The binder covered a patch of a PilZ domain-containing protein from Paenibacillus where strands and loops brought isoleucine, leucine, methionine and aromatic side chains together with charged residues and exposed backbone. The starting design was a 92-residue minibinder that met this patch with its own strands and the loops beside them.

Target sequence: MERKLNKVRRNVVRIRIWGGVKADVAISEINGMAVDTKSASVLIQDISPEGMQFLTYLRFPVSQDYRIRINLSFGEWQFSLAGHVNWRRLDENQYLHGCEFTPDPGIRRALSAALKEKLRLMIPEQQRIYELYRRVLDASQETAASVIDKRQ

Starting binder sequence: MEIKKEIKGDFLIVKVKLDDDEKPQDFQEIFSVDIDGKKIQLVLWIEADEKGKPINVDLSKSKSGNYKFKAKDYKFDPKKREYTLIFEIEKE

In silico complex, binder last:
């Protein structure tokens, strides 16, 4: 259904990470009390200004009673985000976790800008590859193909 | 996941039973204990092999706690799908 063809949705930029972006995730707070835990290196599957999905062999609990701290680098951008794990499912031999970020307008704006910058860098290269492919086949010009997946 | 915890003298005994859909591999879990009238928030981190045998067990605490927890013994019963963990409680 939603995984097949992207139909159309919404006003928020979401990017699927094809080459894999790593983040460090640690449980940082339980019931309002700070805790100092080890971080785990996880793989970001997709990300938006409001949240992310991350993949890891380490199962995290699903609960609103604790917060995670997420440290990630995105080109020249570095983010330290807080969030809650809202859901989890088994994905082969790993666990895919859905996380909603704690609202912070400044971080949200910065993350939105970083995501848009990454999209701009990707789109020109994808456009160029698409145009070269088209010239080999029929030499007509069409709307650029996009790797960016539009989904919830 | 079901967590049972008990304090006997200077030891914290934790039993963790996995649900049917939970793999006996690496996981974190949160819980709390009461020691000397103080509620201490804890994070359990278990590293295990594919059969569930624990390789490493770590227990982190909230910053307001005056206690240190040192793993003394840990094992996994695959038939019960249950970890039994023993930590020594040290007052800082």
């Amino acid at each position: 259904m939603e995984r097949k063809l992207n139909k159309v949705r919404r006003n928020v930029v979401r990017i699927r990470i094809w080459g894999g972006v790593k983040a460090d995730v640690a449980i940082s707070e339980i019931n309002g009390m700070a805790v100092d835990t080890k971080s785990a290196s996880v793989l970001i599957q997709d990300i938006s200004p409001e949240g992310m999905q991350f993949l890891t062999y380490l199962r995290f609990p699903v609960s609103q009673d604790y917060r995670i701290r997420i440290n990630l680098s995105f080109g020249e951008w570095q983010f330290s985000l807080a969030g809650h794990v809202n859901w989890r499912r088994l994905d082969e031999n790993q666990y895919l976790h859905g996380c909603e970020f704690t609202p912070d307008p400044g971080i949200r704006r910065a993350l939105s800008a970083a995501l848009k910058e990454k999209l701009r860098l990707m789109i020109p290269e994808q456009q160029r590859i698409y145009e070269l492919y088209r010239r080999v086949l029929d030499a007509s010009q069409e709307t650029a193909a996009s790797v960016i997946d539009k989904r919830q | 996941m079901e967590i049972k915890k008990e304090i006997k003298g200077d030891f914290l005994i934790v039993k963790v039973k996995l649900d049917d859909d939970e793999k006996p591999q690496d996981f974190q879990e949160i819980f709390s204990v009461d020691i000397d009238g103080k509620k201490i928030q804890l994070v359990l981190w278990i590293e295990a092999d594919e059969k569930g045998k624990p390789i490493n067990v770590d227990l982190s605490k909230s910053k307001s706690g005056n206690y240190k927890f040192k793993a003394k013994d840990y094992k996994f019963d695959p038939k019960k799908r249950e970890y039994t963990l023993i930590f020594e409680i040290e007052k800082e």

All structures and changes in binding described here came from computation, and none was observed in an experiment. Each mutant was made from the best design so far, called the reference, and compared with it.

The first mutant carried Q41I, in strand 4 of the binder. Gln41 had rested against target Ile30 and Met33 and formed a hydrogen bond with target Asn31. It seemed that Q41I left predicted affinity for the target far lower. The mutant could not be placed on the target with confidence, so there were no new contacts to inspect. Isoleucine is more hydrophobic than glutamine, but it is also shorter and branches next to the backbone, and that shape may have suited the site poorly.

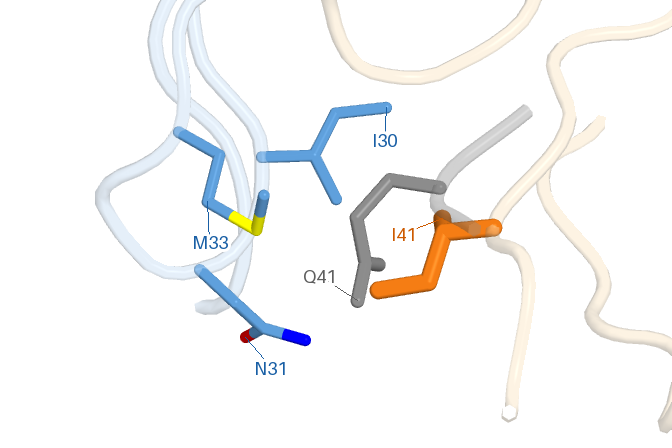
Binder mutation Q41I, with the old side chain in gray, the new one in orange, and target Ile30, Asn31 and Met33 in blue. Throughout, dashed lines are the polar contacts of just the one model drawn; the text goes by what most predictions agree on, which may be fewer bonds.

K63R changed a binder loop residue, Lys63, that lay against target Ala34 and shared a backbone hydrogen bond with it. This mutation within the binding region had a roughly neutral influence on predicted binding. Arg63 kept both contacts and added a salt bridge to target Asp36. A charge pair at the surface competes with water, which may be why it brought no clear benefit. The starting design remained the reference.

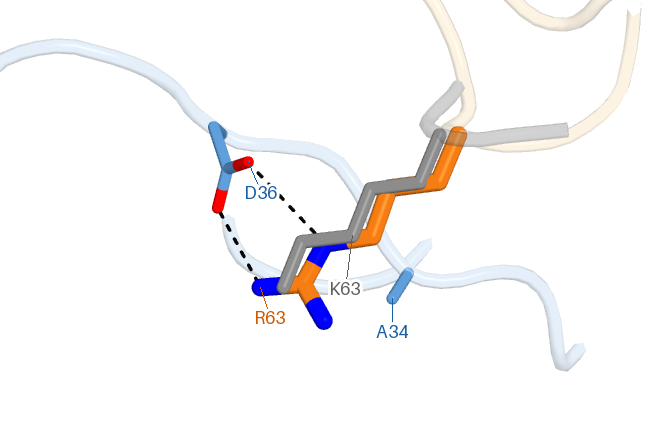
Binder mutation K63R beside target Ala34 and Asp36.

Q28L and I30V were made together in strand 3. Binder Gln28 had touched target Ile27 and Leu58 while pairing its backbone with that of target Arg59, and binder Ile30 had touched target Ile30 and Tyr66. The double mutant, set against the reference, was predicted to be a stronger binder and took its place. Leu28 kept the old contacts and also reached target Phe60, while Val30 kept the same partners as before. Leucine plausibly matched these nonpolar surroundings better than an amide had, although neither mutation was tested alone.

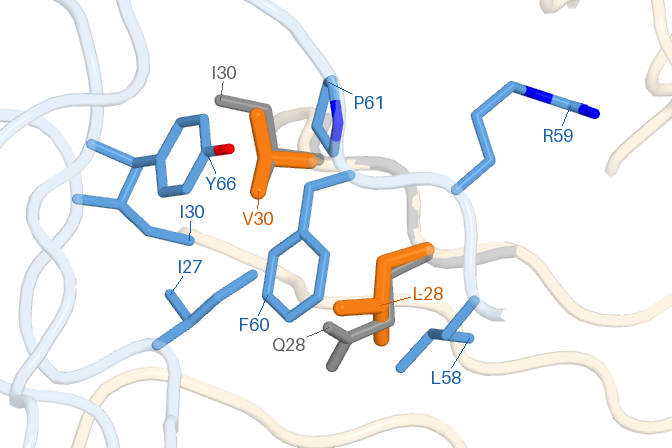
Binder mutations Q28L and I30V among target Ile27, Ile30, Leu58, Arg59, Phe60 and Tyr66.

L28F replaced the newly introduced leucine, which sat against target Ile27, Leu58 and Phe60. By the prediction, L28F likely disfavored complex formation, and by a wide margin. Phe28 retained those partners and the backbone bond to target Arg59, and extended to target Pro61 and Tyr66. Elsewhere, however, binder Lys23 lost a hydrogen bond to the backbone of target Asn93, and binder Trp45 lost contact with target Ser39. The ring may have been too bulky, touching more residues locally while disturbing the wider fit. Leu28 stayed.

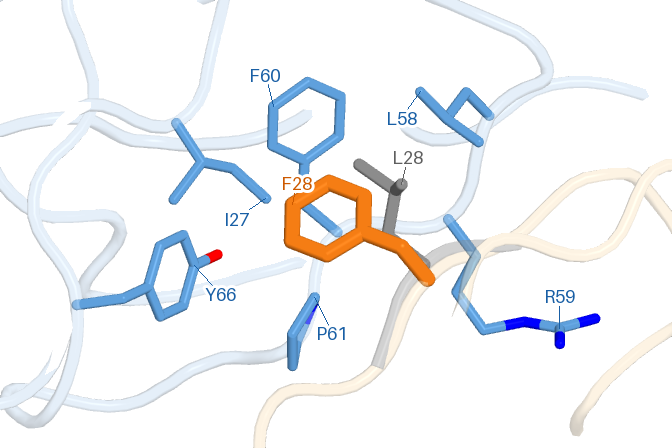
Binder mutation L28F with target Ile27, Leu58, Arg59, Phe60, Pro61 and Tyr66.

The next mutant carried V43T in strand 4, where binder Val43 nestled against target Ile27, Ile30 and Thr37. Upon V43T, the modelled complex formed far less readily, and no reliable binding arrangement emerged. Threonine has nearly the shape of valine, with a hydroxyl in place of one methyl group. The likely cost was therefore polarity, since a hydroxyl buried against isoleucines gives up water and gains no hydrogen bond from them. Val43 was kept.

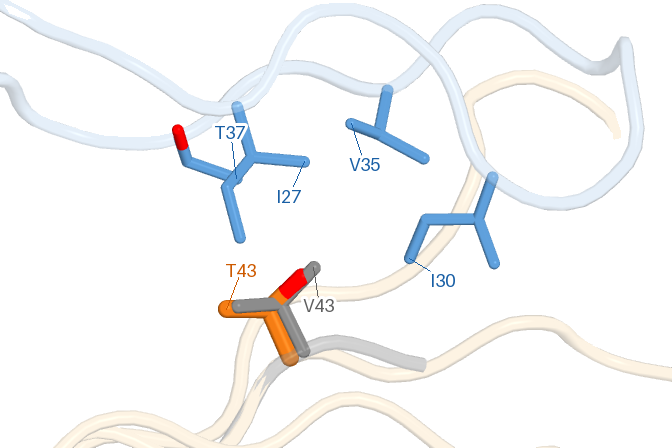
Binder mutation V43T near target Ile27, Ile30, Val35 and Thr37.

M1E and F27Y were tried as a pair. Met1, at the binder's amino terminus, had only grazed target Arg59, whereas Phe27 in strand 3 had leaned on it. The pair appeared to leave computed affinity much lower and was dropped. Glu1 made no lasting contact, and Tyr27 still lay against Arg59. That arginine gained salt bridges with binder Glu22 and Glu29 and a hydrogen bond from the backbone of binder Leu28, but it lost its packing against Glu22 and its bond to the backbone of binder Lys23. Lys23 also let go of target Asn93. The new charge pairs apparently did not make up for the arrangement they replaced, though the blame could not be divided between the mutations.

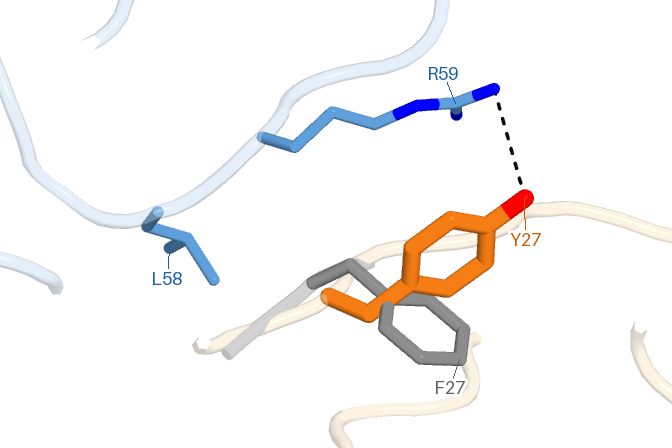
Binder mutation F27Y next to target Leu58 and Arg59.

Another mutant combined E29P in strand 3 with K61Q in strand 5. Binder Glu29 had brushed target Pro61, and binder Lys61 had made only glancing contact with target Val35 and Asp36. These mutations strongly disfavored predicted binding, and neither was kept. The complex had no dependable structure. Proline lacks the backbone amide hydrogen used in strand pairing, so at position 29 it might have distorted the strand carrying binder Leu28 and Val30, but a contribution from K61Q could not be excluded.

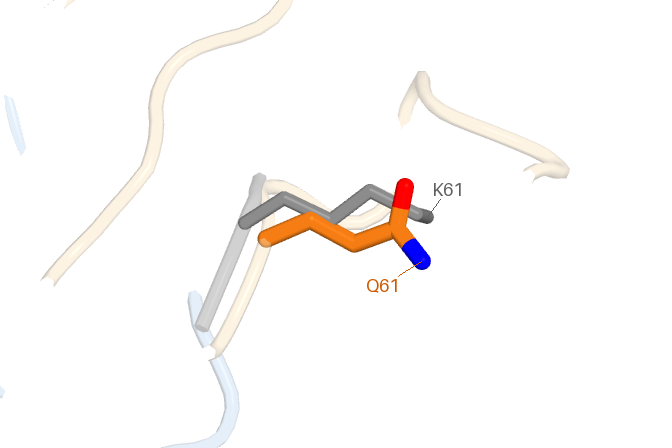
Binder mutation K61Q, with no target residue close enough to be drawn.

K61P then changed the same lysine alone, at the fringe of target Val35 and Asp36. Compared with the reference, this mutant was a stronger predicted binder, and K61P was carried forward with Q28L and I30V. Binder Pro61 itself scarcely reached target Val35. Farther away, binder Gln25 gained a hydrogen bond to the backbone of target Tyr57 and binder Asp58 gained a salt bridge with target Lys38, while the bond from binder Lys23 to target Asn93 disappeared. Proline may have helped indirectly, by restricting the local backbone to a shape suited to the complex.

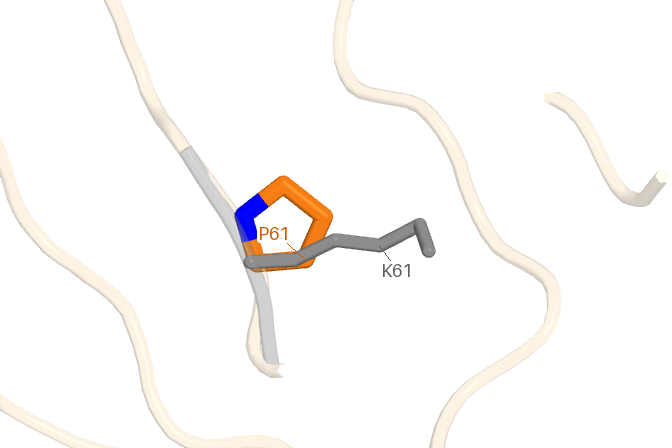
Binder mutation K61P, with no target residue near enough to appear.

M1Y and D26R came next. Binder Met1 had hardly touched target Arg59, while Asp26, in the loop before strand 3, had rested on target Leu58 and paired its backbone with that of Arg59. The two mutations likely disfavored complex formation, with a large predicted loss, and were set aside. No trustworthy placement of the binder was found. Reversing the charge at position 26 could have repelled target Arg59 and upset the backbone pairing, although D26R was not separated from M1Y.

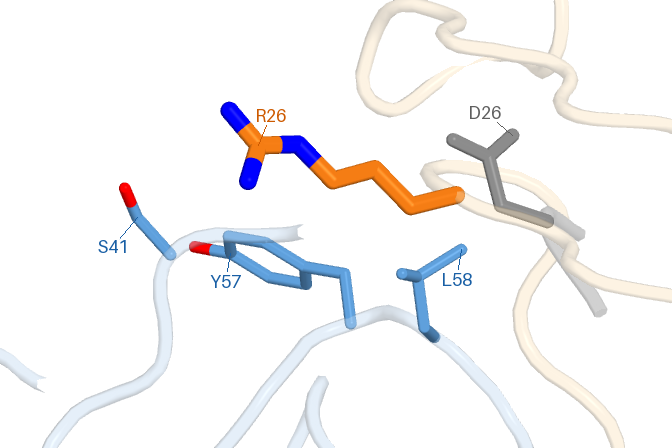
Binder mutation D26R with target Ser41, Tyr57 and Leu58.

F27L exchanged the binder ring that lay against target Arg59 for an aliphatic side chain. Upon F27L, the complex was predicted to form less readily. Leu27 still touched Arg59, but the arginine lost its hydrogen bond to the backbone of binder Lys23 and formed salt bridges with binder Glu22 and Glu29. Much the same shift had appeared in the mutant containing F27Y, suggesting that the flat, unsubstituted ring of phenylalanine held the arginine in a more favorable position. Phe27 remained.

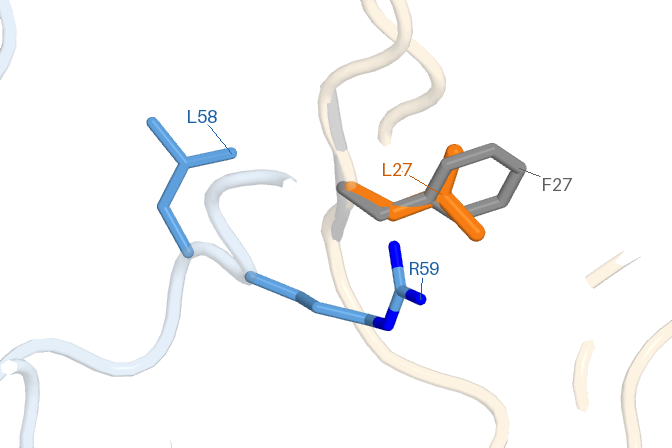
Binder mutation F27L beside target Leu58 and Arg59.

A triple mutant carried D21I, L28Q and K63V. Binder loop residue Asp21 had no persistent target contact, and Leu28 lay against target Ile27, Leu58 and Phe60. Lys63 held target Ala34 and, in this reference, also formed a salt bridge with target Asp36. It seemed that the three mutations left predicted affinity far lower, so the reference stood. The binding arrangement was too uncertain to read. Returning an amide to the nonpolar site at position 28 probably cost something, but the starting design had docked with Gln28, so that reversal alone was an incomplete explanation.

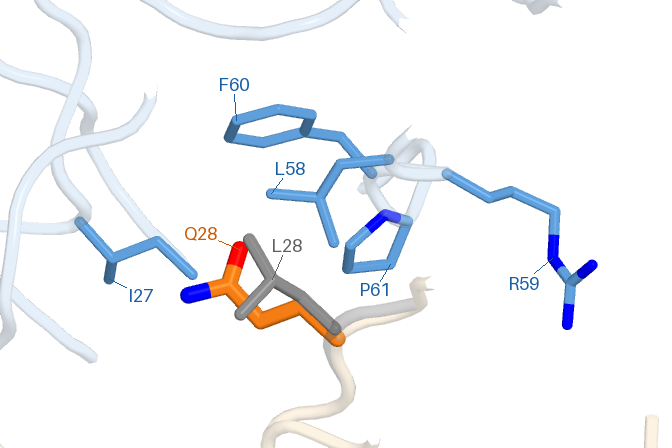
Binder mutation L28Q, with the mutant laid onto the earlier design's pose, near target Ile27, Leu58, Arg59, Phe60 and Pro61.

L28V, E47Y and K63Q were then combined. Binder Leu28 and Lys63 had the contacts just described, and Glu47 in strand 4 formed a salt bridge with target Lys38. Together these mutations within the binding region disfavored modelled binding and were not retained. Val28 kept target Leu58, Phe60 and the backbone bond to Arg59 but no longer reached target Ile27. Tyr47 only skimmed target Lys38 and Leu58, and Gln63 had no stable partner. Binder Val30, Asp58 and Ser60 picked up packing against target Ile27, Lys38 and Thr37, respectively, while binder Gln25 lost target Tyr57 and binder Val43 lost target Ile30. The shorter side chain at 28 and the missing polar contacts could each have contributed.

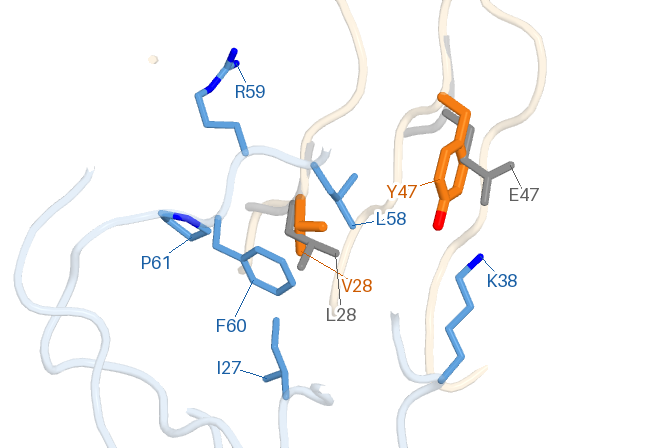
Binder mutations L28V and E47Y with target Ile27, Lys38, Leu58, Arg59 and Phe60.

E29Q was paired with K63I. In the reference, binder Glu29 now rested on target Pro61, and binder Lys63 engaged target Ala34 and Asp36. Set against that reference, the mutant was predicted to be an about equivalent binder, and it was not adopted. Gln29 still touched target Pro61. Ile63 gave up the salt bridge but kept the backbone bond to Ala34 and lay along target Ala34, Val35 and Asp36. Taken with K63R, this suggested that the backbone contact at position 63 mattered more than its charge, unless the two mutations had offset each other.

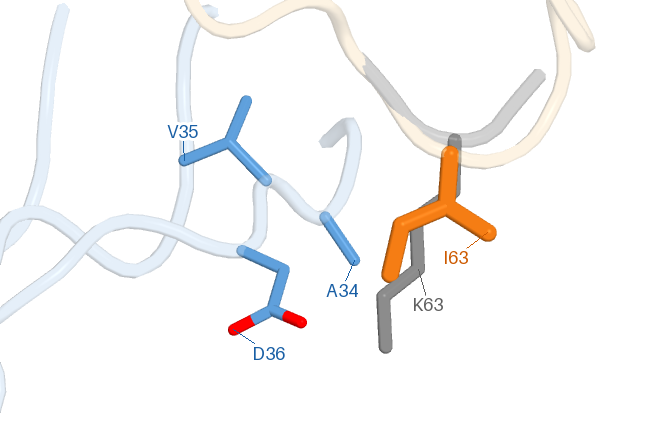
Binder mutation K63I alongside target Ala34, Val35 and Asp36.

P61V replaced the binder's strand 5 proline, which had only marginal contact with target Val35. According to the prediction, P61V likely disfavored complex formation, and proline was kept. Val61 touched Val35 just as faintly, so the contacts did not explain the difference. The result was consistent with proline acting through the shape of the binder's backbone.

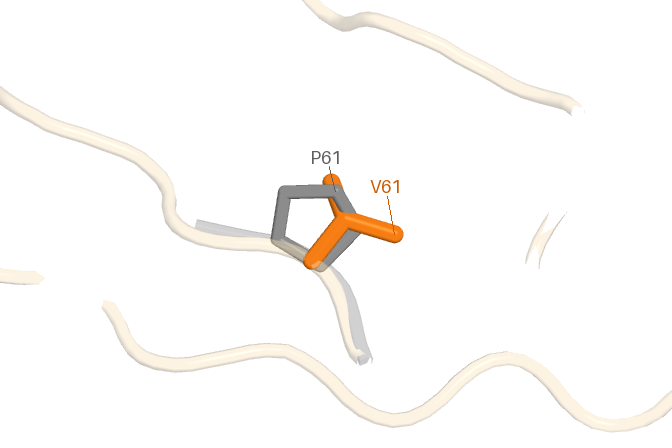
Binder mutation P61V, with no target residue within drawing distance.

Q25G, Q41F and D58E were introduced together. Binder loop residue Gln25 had bonded to the backbone of target Tyr57, Gln41 had contacted target Ile30, Asn31 and Met33, and Asp58 in strand 5 had formed a salt bridge with target Lys38. Upon these mutations, the modelled complex formed more readily, and the mutant became the reference. Gly25 made no regular target contact. Phe41 lost the hydrogen bond but lay across target Ile30, Asn31 and Met33, and the longer Glu58 packed against Lys38 while keeping the salt bridge. A broad ring may have covered this patch in a way that the isoleucine of Q41I could not, although no single mutation could be credited.

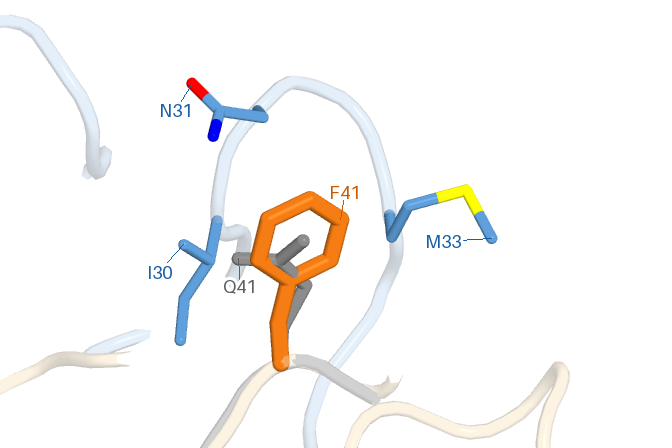
Binder mutation Q41F against target Ile30, Asn31 and Met33.

That mutant was the best design overall. It carried Q25G, Q28L, I30V, Q41F, D58E and K61P, had a confidently modelled interface, and was predicted to bind far better than the starting design.

Final binder sequence: MEIKKEIKGDFLIVKVKLDDDEKPGDFLEVFSVDIDGKKIFLVLWIEADEKGKPINVELSPSKSGNYKFKAKDYKFDPKKREYTLIFEIEKE

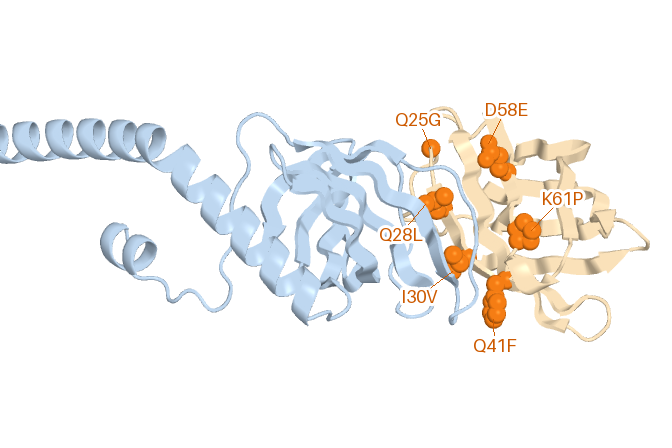
The whole final complex, with the target in pale blue, the binder in pale orange, and side chains that differ from the start as orange spheres.

Against this target, the predictions favored a nonpolar center of well-matched size on binder strands 3 and 4. It comprised leucine at 28 against target Ile27, Leu58 and Phe60, valine at 30 against target Ile30 and Tyr66, phenylalanine at 41 over target Ile30, Asn31 and Met33, and valine at 43 against target Ile27, Ile30, Val35 and Thr37. Binder Trp45, which was never varied, extended the packing to target Lys38, Ser39, Ala40 and Leu58.

Around that center, the favored design held target Arg59 with the backbones of binder residues 23, 26 and 28 and the ring of Phe27, and met target Lys38 with acidic side chains at 47 and 58. It had proline at binder position 61 and a backbone bond to target Ala34 from position 63, where lysine, arginine and isoleucine all appeared acceptable. The predictions argued against phenylalanine at binder position 28, isoleucine at 41, threonine at 43, leucine at 27 and valine at 61. Less certainly, because they came with other mutations, they also disfavored arginine at 26, tyrosine at 27 or 47, glutamine or valine at 28, and proline at 29.